Scientist: The target is the DUF5666 domain-containing protein from Corallococcus llansteffanensis, and the binder is a nanobody of 114 residues. Here are the sequences, each numbered sequentially along its chain.

Target: MPLETPDFYGTVTMAEGQGFTVRDDDGVERPFVVAPTTRILRDGKRVARAQLHEGVQVHTTYGERLGTWVATDVEIYSGTPSRDLTAAAAPAKR

Starting nanobody: QVQLVETGGGLVQPGGSLRLSCTASGFTFSLAMMTWYRQAPGKQRELVAVINDEYNLINYTDSVRGRFTISRDNTKNMVYLQMNSLKPEDTAVYYCNVATSDSWGQGTQVTVSS

Predicted starting complex, target first:
């Protein structure tokens, strides 16, 4: 039910410099910025930015700034969450 | 309200070039992340390129890297896509947008065929 911060699940399709793009299970592709304040996490621990590369599955939380989605947290998960694998679109996504 | 007008599409032979233009209004253009997407018949819309001056970000999907160049002119609120070495698989309707908008223009058709 309630979404307190905007988020987006999917697979990274592009990652270079201060940007990455994520494609969800519906085929929607969204570009995000990695700001200096963005935390990149794997299994709850901060990891190097290089871990964010094409092909990894991520849960991105983000804010909007001047027509740009800026990632707050990017969580790389090692397994597909079973409840999110076939996820119905989260209510009021994007 | 975001409004986007794409122009510059056309029919070209393989190996040819086109320059697409996008006029944007209804938002603060100068620091926005601008995007180009494309949609081929029977396929989902895919991201082609992004540009954001604030973060010095320019990025491309692998299939166009080295052939396409995104740029912008903040004095004219325009975004461009220079497309070189065009291939039949580049055939699609091309759309520009600001990254955070789900409002789309009509797009501009690019057809690459012999």
């Amino acid at each position: 039910m309630p979404l307190e911060t905007p988020d987006f699940y999917g697979t990274v399709t592009m990652a270079e410099g201060q940007g990455f793009t994520v494609r969800d299970d519906d085929g929607v592709e969204r570009p995000f910025v990695v700001a200096p304040t963005t935390r990149i996490l794997r299994d709850g621990k901060r990891v190097a930015r290089a871990q964010l590369h094409e092909g990894v599955q991520v849960h991105t939380t983000y804010g909007e700034r001047l027509g740009t989605w800026v990632a707050t947290d990017v969580e790389i998960y090692s397994g597909t969450p079973s409840r999110d694998l076939t996820a119905a679109a989260a209510p009021a996504k994007r | 309200q975001v409004q986007l007008v794409e122009t510059g599409g056309g029919l070209v032979q393989p190996g040819g070039s086109l320059r697409l233009s996008c006029t944007a209004s209804g938002f603060t253009f100068s620091l926005a992340m601008m995007t180009w997407y494309r949609q081929a018949p029977g396929k989902q819309r895919e991201l082609v390129a992004v540009i954001n001056d604030e973060y010095n970000l320019i990025n491309y999907t692998d299939s166009v890297r080295g052939r396409f160049t995104i740029s912008r002119d903040n004095t004219k609120n325009m975004v461009y896509l220079q497309m070189n070495s065009l291939k039949p698989e580049d055939t699609a309707v091309y759309y520009c947008n600001v990254a955070t908008s789900d409002s789309w223009g009509q797009g501009t058709q690019v057809t690459v065929s012999s």

How does the starting design sit?

Colleague: All three CDRs and part of the framework meet a surface built mostly of strands. In CDR1, M33 lies against the target's P31 and T68, and its backbone hydrogen-bonds to T68. In CDR2, Y55 covers Q18 and V33, N52 hydrogen-bonds to T68, N59 bonds to the backbone of E16, and E54 forms a salt bridge with the target's R65. In CDR3, T100 nestles among E64, G67, T68 and W69, while A99 touches P31. The framework adds L47 against M14, T21 and E29, and the binder's own R65 pairs with the target's E16. Everything here, poses and rankings alike, is a structure model's prediction; no experiment has tested it.

Scientist: The first candidate is L31V + T100S, one substitution in CDR1 and one in CDR3. How does it compare with the starting design?

Colleague: Its predicted affinity decreases, so the starting design remains the working design. V31 still reaches the target's L66, as L31 did. The bigger change is at position 100: threonine hydrogen-bonds to E64 and also touches G67, T68 and W69, whereas serine keeps only the contact with E64. Serine lacks threonine's methyl group, which probably costs some of that contact, though the pair doesn't isolate T100S.

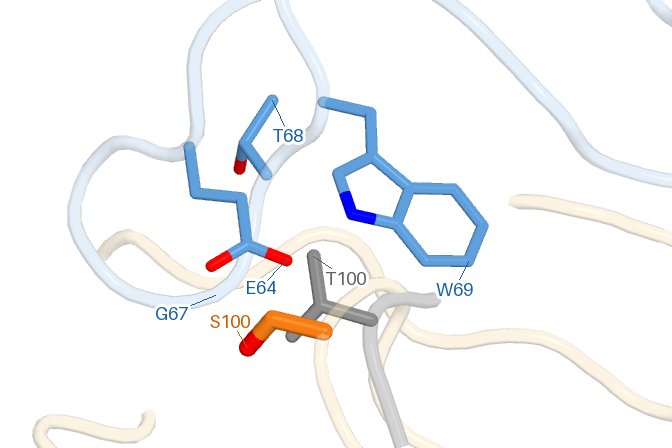
T100S in close-up, with the old side chain in gray, the new one in orange and the target's E64, G67, T68 and W69 in blue. Throughout, dashed lines are the polar contacts of just the one model drawn; the text follows the consensus of the predictions, so the two can differ.

Scientist: Next is M33Y + A99I. Both positions touch the target's P31. What does enlarging them do?

Colleague: This candidate is far inferior by the score, and the working design is unchanged. M33 and A99 share a small patch around P31, with M33 also against T68. The model doesn't place the variant reliably, so its new contacts can't be read. Two larger side chains may be too much for that patch, but which one matters more is unknown.

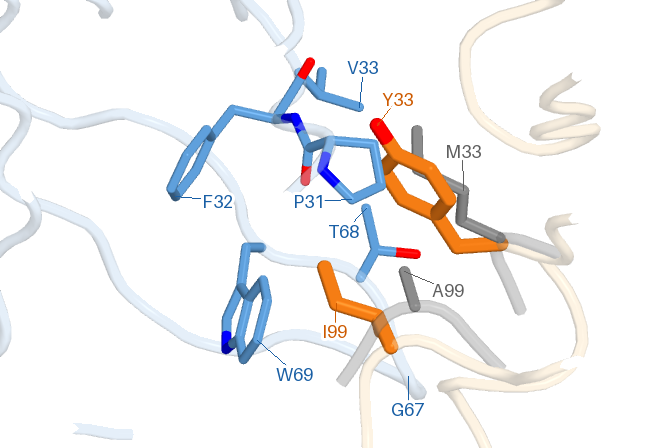
M33Y and A99I, laid onto the earlier design's pose, near the target's P31, F32, V33, G67, T68 and W69.

Scientist: What about A99F + T100Y, two aromatic rings side by side in CDR3?

Colleague: They are computed to be strongly unfavorable, so neither is carried forward. A99 is a small residue against P31, and T100 is a compact one among E64, G67, T68 and W69. Again the variant has no dependable placement. The added bulk is a plausible cause, shared between the two positions.

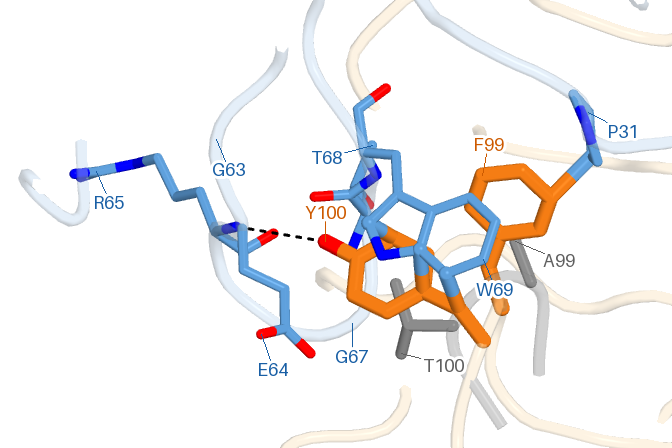
T100Y and A99F beside the target's P31, G63, E64, R65, G67, T68 and W69.

Scientist: The next candidate, E54K + N59D, changes charge in CDR2. What does that do?

Colleague: Predicted affinity decreases sharply, and the working design stands. E54 pairs with the target's R65, so lysine puts positive charge near positive charge. N59 touches M14 and bonds to the backbone of E16, so aspartate brings a negative charge towards an acidic residue. Repulsion at either place could contribute, but the variant's pose is too uncertain to show it.

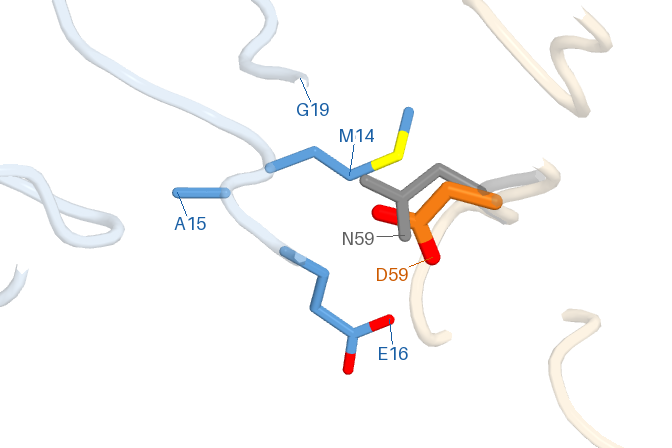
N59D, laid onto the earlier design's pose, near the target's M14, A15, E16 and G19.

Scientist: Then A32P + N59Q: a proline in CDR1 and a longer amide in CDR2?

Colleague: The score hardly moves, and the working design is kept. P32 rests against the target's G67, where A32 has only marginal contact. Q59 gives up M14 and the bond to the backbone of E16, but touches E16 and G19 and bonds to the backbone of G19 instead. Since glutamine keeps the amide, one polar contact seems to stand in for another. L31 loses its contact with L66 in this model, while M33 gains one with V33.

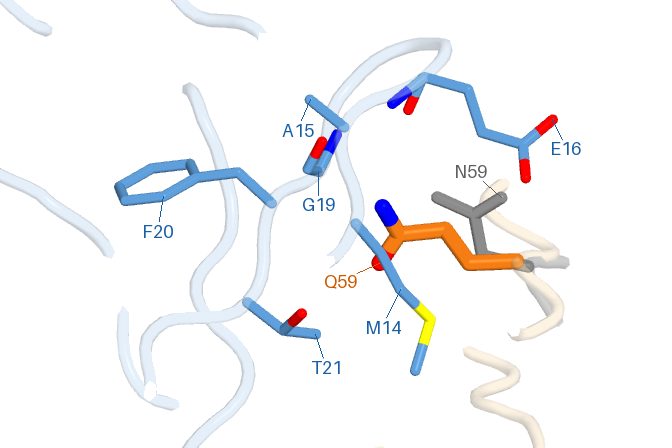
N59Q with the target's M14, A15, E16, G19, F20 and T21.

Scientist: Next, Y55N + T100V. One loses a ring, the other a hydroxyl. The result?

Colleague: It is far inferior by the score, leaving the working design as it was. Y55 lies over Q18 and V33, and asparagine is smaller and has no ring to cover them. Valine is close to threonine in size but can't make the hydrogen bond to E64. Either loss could hurt, and with no trustworthy pose the two can't be separated.

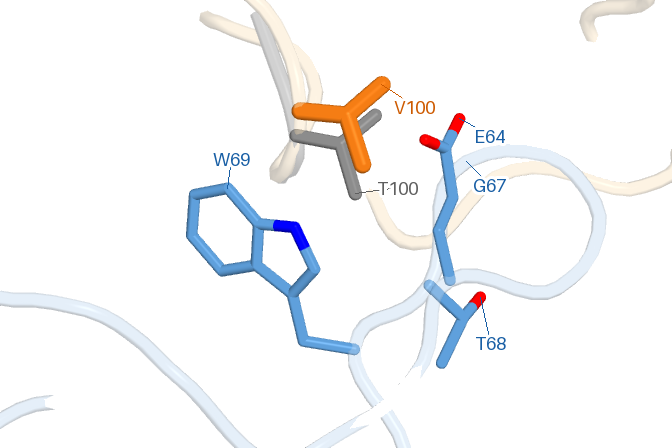
T100V with the target's E64, G67, T68 and W69.

Scientist: Now L31D + L57I: a charge in CDR1 and a subtle reshaping in CDR2?

Colleague: Predicted affinity increases, so both substitutions enter the working design. Yet the listed contacts barely change: D31 still touches L66, and I57 still lies against Q18 and G19, as L57 did. The contacts don't explain the gain, nor do they say which substitution earns it.

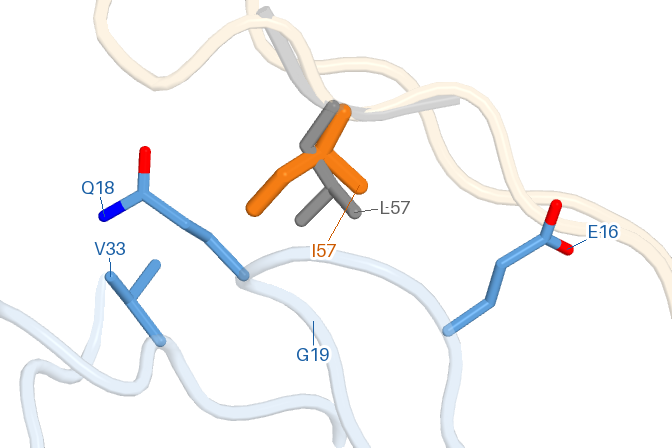
L57I with the target's E16, Q18, G19 and V33.

Scientist: On that new background, what do Y55F + T100P do?

Colleague: They are computed to be very unfavorable, and D31 and I57 carry on without them. F55 keeps Q18 and V33 but loses the contact with V70 that Y55 has in the current design. P100 keeps E64 and G67 but loses T68, W69 and the hydrogen bond to E64. Proline has no hydroxyl to replace that bond, which may be part of the cost; the share due to F55 is unclear.

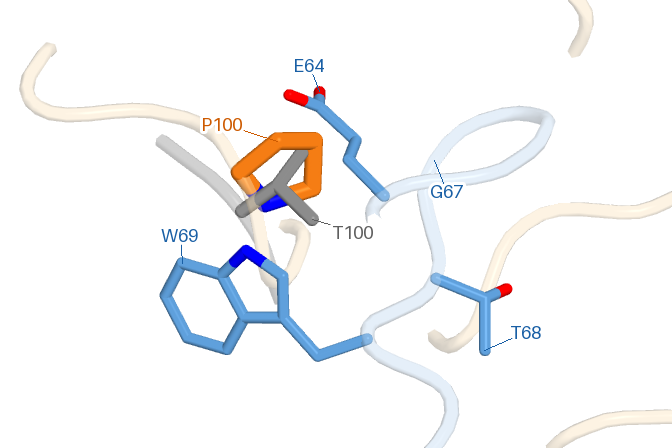
T100P with the target's E64, G67, T68 and W69.

Scientist: And E54L + A99G, which removes a charge and trims a small side chain?

Colleague: This one is inferior by the score, plainly but not drastically, so the working design stays put. L54 has no charge to pair with the target's R65 and makes no steady contact. G99 is left with only faint contact near P31, G67 and W69. Losing the salt bridge is a likely contributor, though A99G may add to the cost.

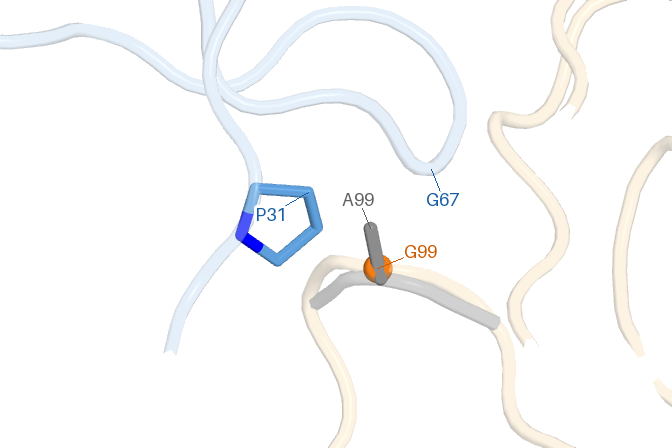
A99G with the target's P31 and G67.

Scientist: E54G + V98N also removes that charge, and puts a polar residue in CDR3. How does it fare?

Colleague: Predicted affinity falls a long way, and neither substitution is kept. G54 likewise leaves the target's R65 without its partner. V98 lies against G67, but N98 scarcely reaches it. The lost charge pair probably matters here too, but the pair of substitutions can't be untangled.

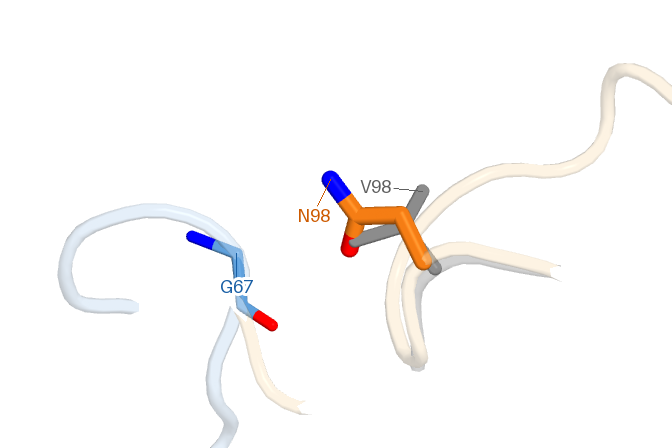
V98N with the target's G67.

Scientist: Does A32I + T100F, with more hydrophobic bulk in CDR1 and CDR3, fare any differently?

Colleague: No, it is far inferior by the score, and the working design is retained. I32 still touches G67, as A32 does. F100 touches only G67, losing E64, T68, W69 and the hydrogen bond. M33's backbone bond to G67 and V98's contact with G67 disappear as well. A large ring seems a poor fit where threonine sits, although A32I isn't excluded as a cause.

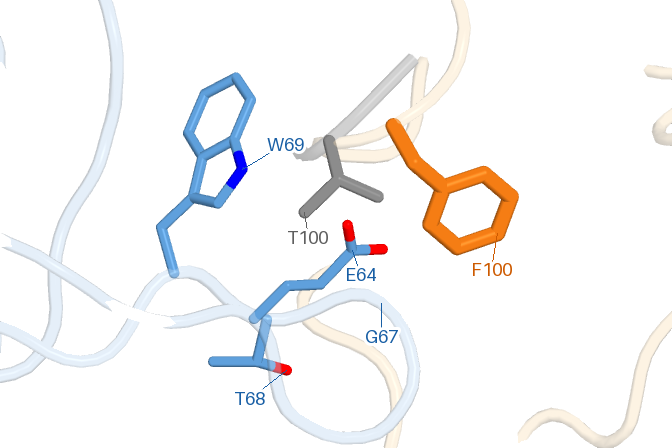
T100F with the target's E64, G67, T68 and W69.

Scientist: Next, D31E + Y55R: a longer acid, and a positive charge in place of the tyrosine?

Colleague: That is computed to be highly unfavorable, so D31 and Y55 stay. E31 keeps the contact with L66. R55, however, has no steady contact, where Y55 covers Q18, V33 and V70, and N52 also loses its bond to T68. Swapping an aromatic ring for a charged chain is the likelier problem, though D31E isn't tested alone.

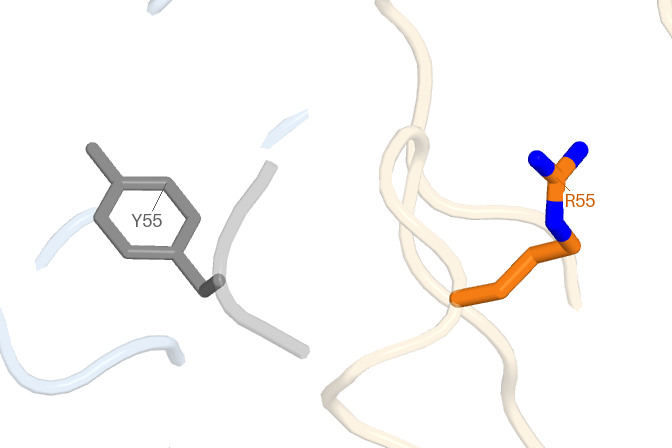
Y55R, with the old binder laid onto the new pose; no target residue is close enough to be drawn.

Scientist: Y55E + A99Y tries the opposite charge, with a ring at 99. What follows?

Colleague: Predicted affinity drops steeply, and the working design is untouched. Glutamate, like arginine, replaces the ring with a charge, here beside V33 and V70. Y99 puts a large side chain where a small alanine meets P31. Both are reasonable suspects, but the model gives no reliable pose to judge them by.

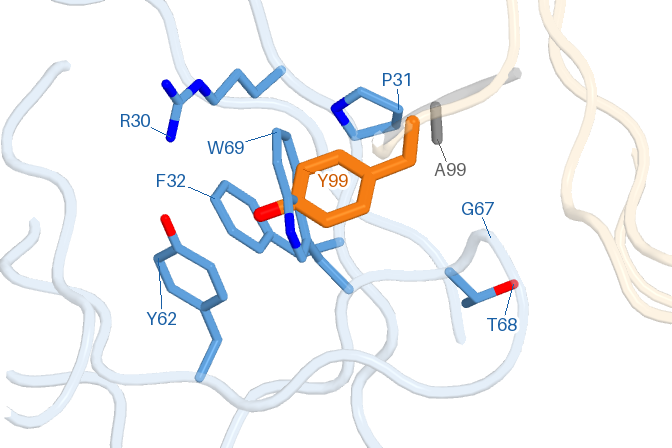
A99Y, laid onto the earlier design's pose, near the target's R30, P31, F32, Y62, G67, T68 and W69.

Scientist: What about N52V + I57L, where the second restores the original leucine?

Colleague: The candidate is far inferior by the score, and N52 and I57 remain. L57 keeps the contacts with Q18 and G19. V52 can't replace the side-chain hydrogen bond from N52 to T68 and has only slight contact with V33 and T68. That lost bond probably contributes, and the contacts of Y55 with Q18 and A99 with P31 go too.

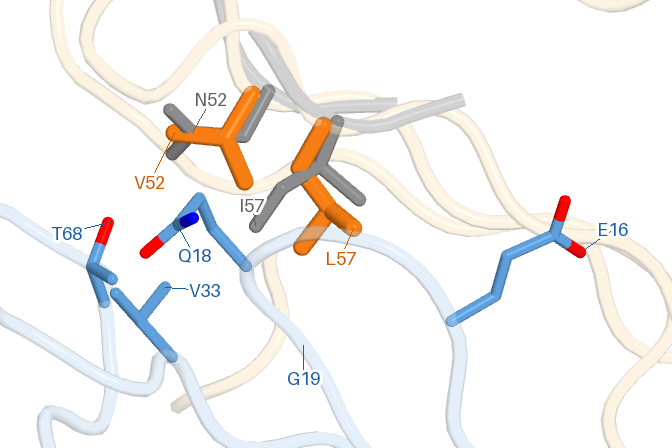
I57L and N52V with the target's E16, Q18, G19, V33 and T68.

Scientist: Then M33I + N59Q, with that glutamine appearing again?

Colleague: Predicted affinity decreases, so the working design holds. I33 keeps P31, T68 and the backbone bond to G67, and adds V33, but loses its backbone bond to T68. Q59 moves its bond from the backbone of E16 to that of G19, as before. The hydrogen bonds from N52 to T68 and from T100 to E64 also vanish. Fewer polar contacts may explain the drop, with neither substitution singled out.

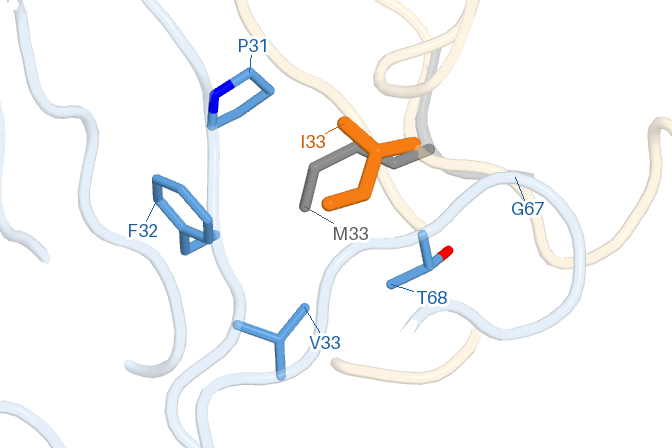
M33I with the target's P31, F32, V33, G67 and T68.

Scientist: And Y55W + I58Y, a larger aromatic at 55 and a tyrosine next to a neighbor?

Colleague: The pair is computed to be favorable, and both substitutions are adopted. W55 keeps Q18 and V33 and exchanges V70 for A35. Y58 makes no steady contact, and I58 had only a slight one with E16. The broader ring probably suits this mostly nonpolar patch, but a contribution from Y58 can't be ruled out.

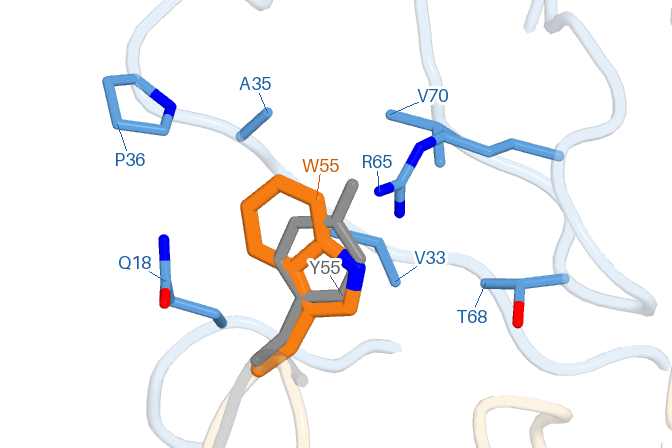
Y55W with the target's Q18, V33, A35, P36, R65, T68 and V70.

Scientist: So which design ends up best overall?

Colleague: The one carrying L31D, L57I, Y55W and I58Y. It is far superior to the starting design by the score, and its interface is confidently modelled.

Best design: QVQLVETGGGLVQPGGSLRLSCTASGFTFSDAMMTWYRQAPGKQRELVAVINDEWNIYNYTDSVRGRFTISRDNTKNMVYLQMNSLKPEDTAVYYCNVATSDSWGQGTQVTVSS

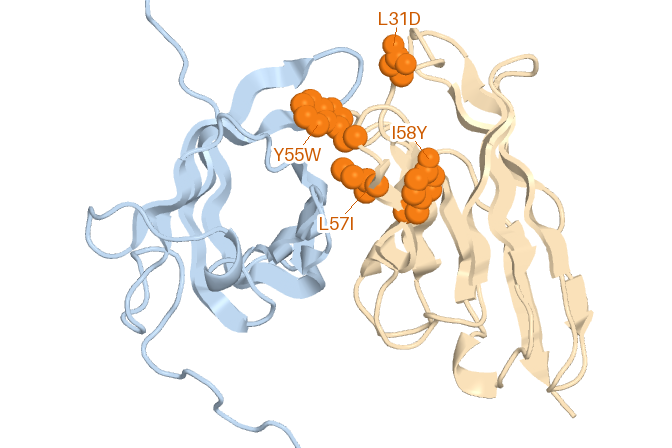
The whole complex, with the target in pale blue, the binder in pale orange and the side chains that differ from the start as orange spheres.

Scientist: What does this target want from a binder, then?

Colleague: The predictions favor a broad aromatic at 55, over Q18 and V33. Tryptophan appears in the best design, while asparagine, arginine and glutamate all come in candidates that fare far worse. Phenylalanine does too, but alongside T100P, so its own effect is open.

At 54, keep an acid to pair with the target's R65; lysine, leucine and glycine all accompany losses. At 52, asparagine's bond to T68 looks worth keeping. Position 59 accepts asparagine or, in one near-neutral pairing, glutamine; aspartate near E16 looks risky.

In CDR3, keep 99 small but not absent: alanine serves, while glycine and the bulky residues all come with losses. At 100, threonine outlasts serine, valine, proline, phenylalanine and tyrosine. Its fit among E64, G67, T68 and W69 may count for more than its bond to E64, which isn't listed in the best design. V98 against G67 is also worth preserving.

In CDR1, methionine at 33 is the safest choice near P31 and T68. Aspartate at 31 and isoleucine at 57 arrive together in an improvement, so their separate value is unproven. Every substitution here was tried with a partner, so these are leanings, not rules.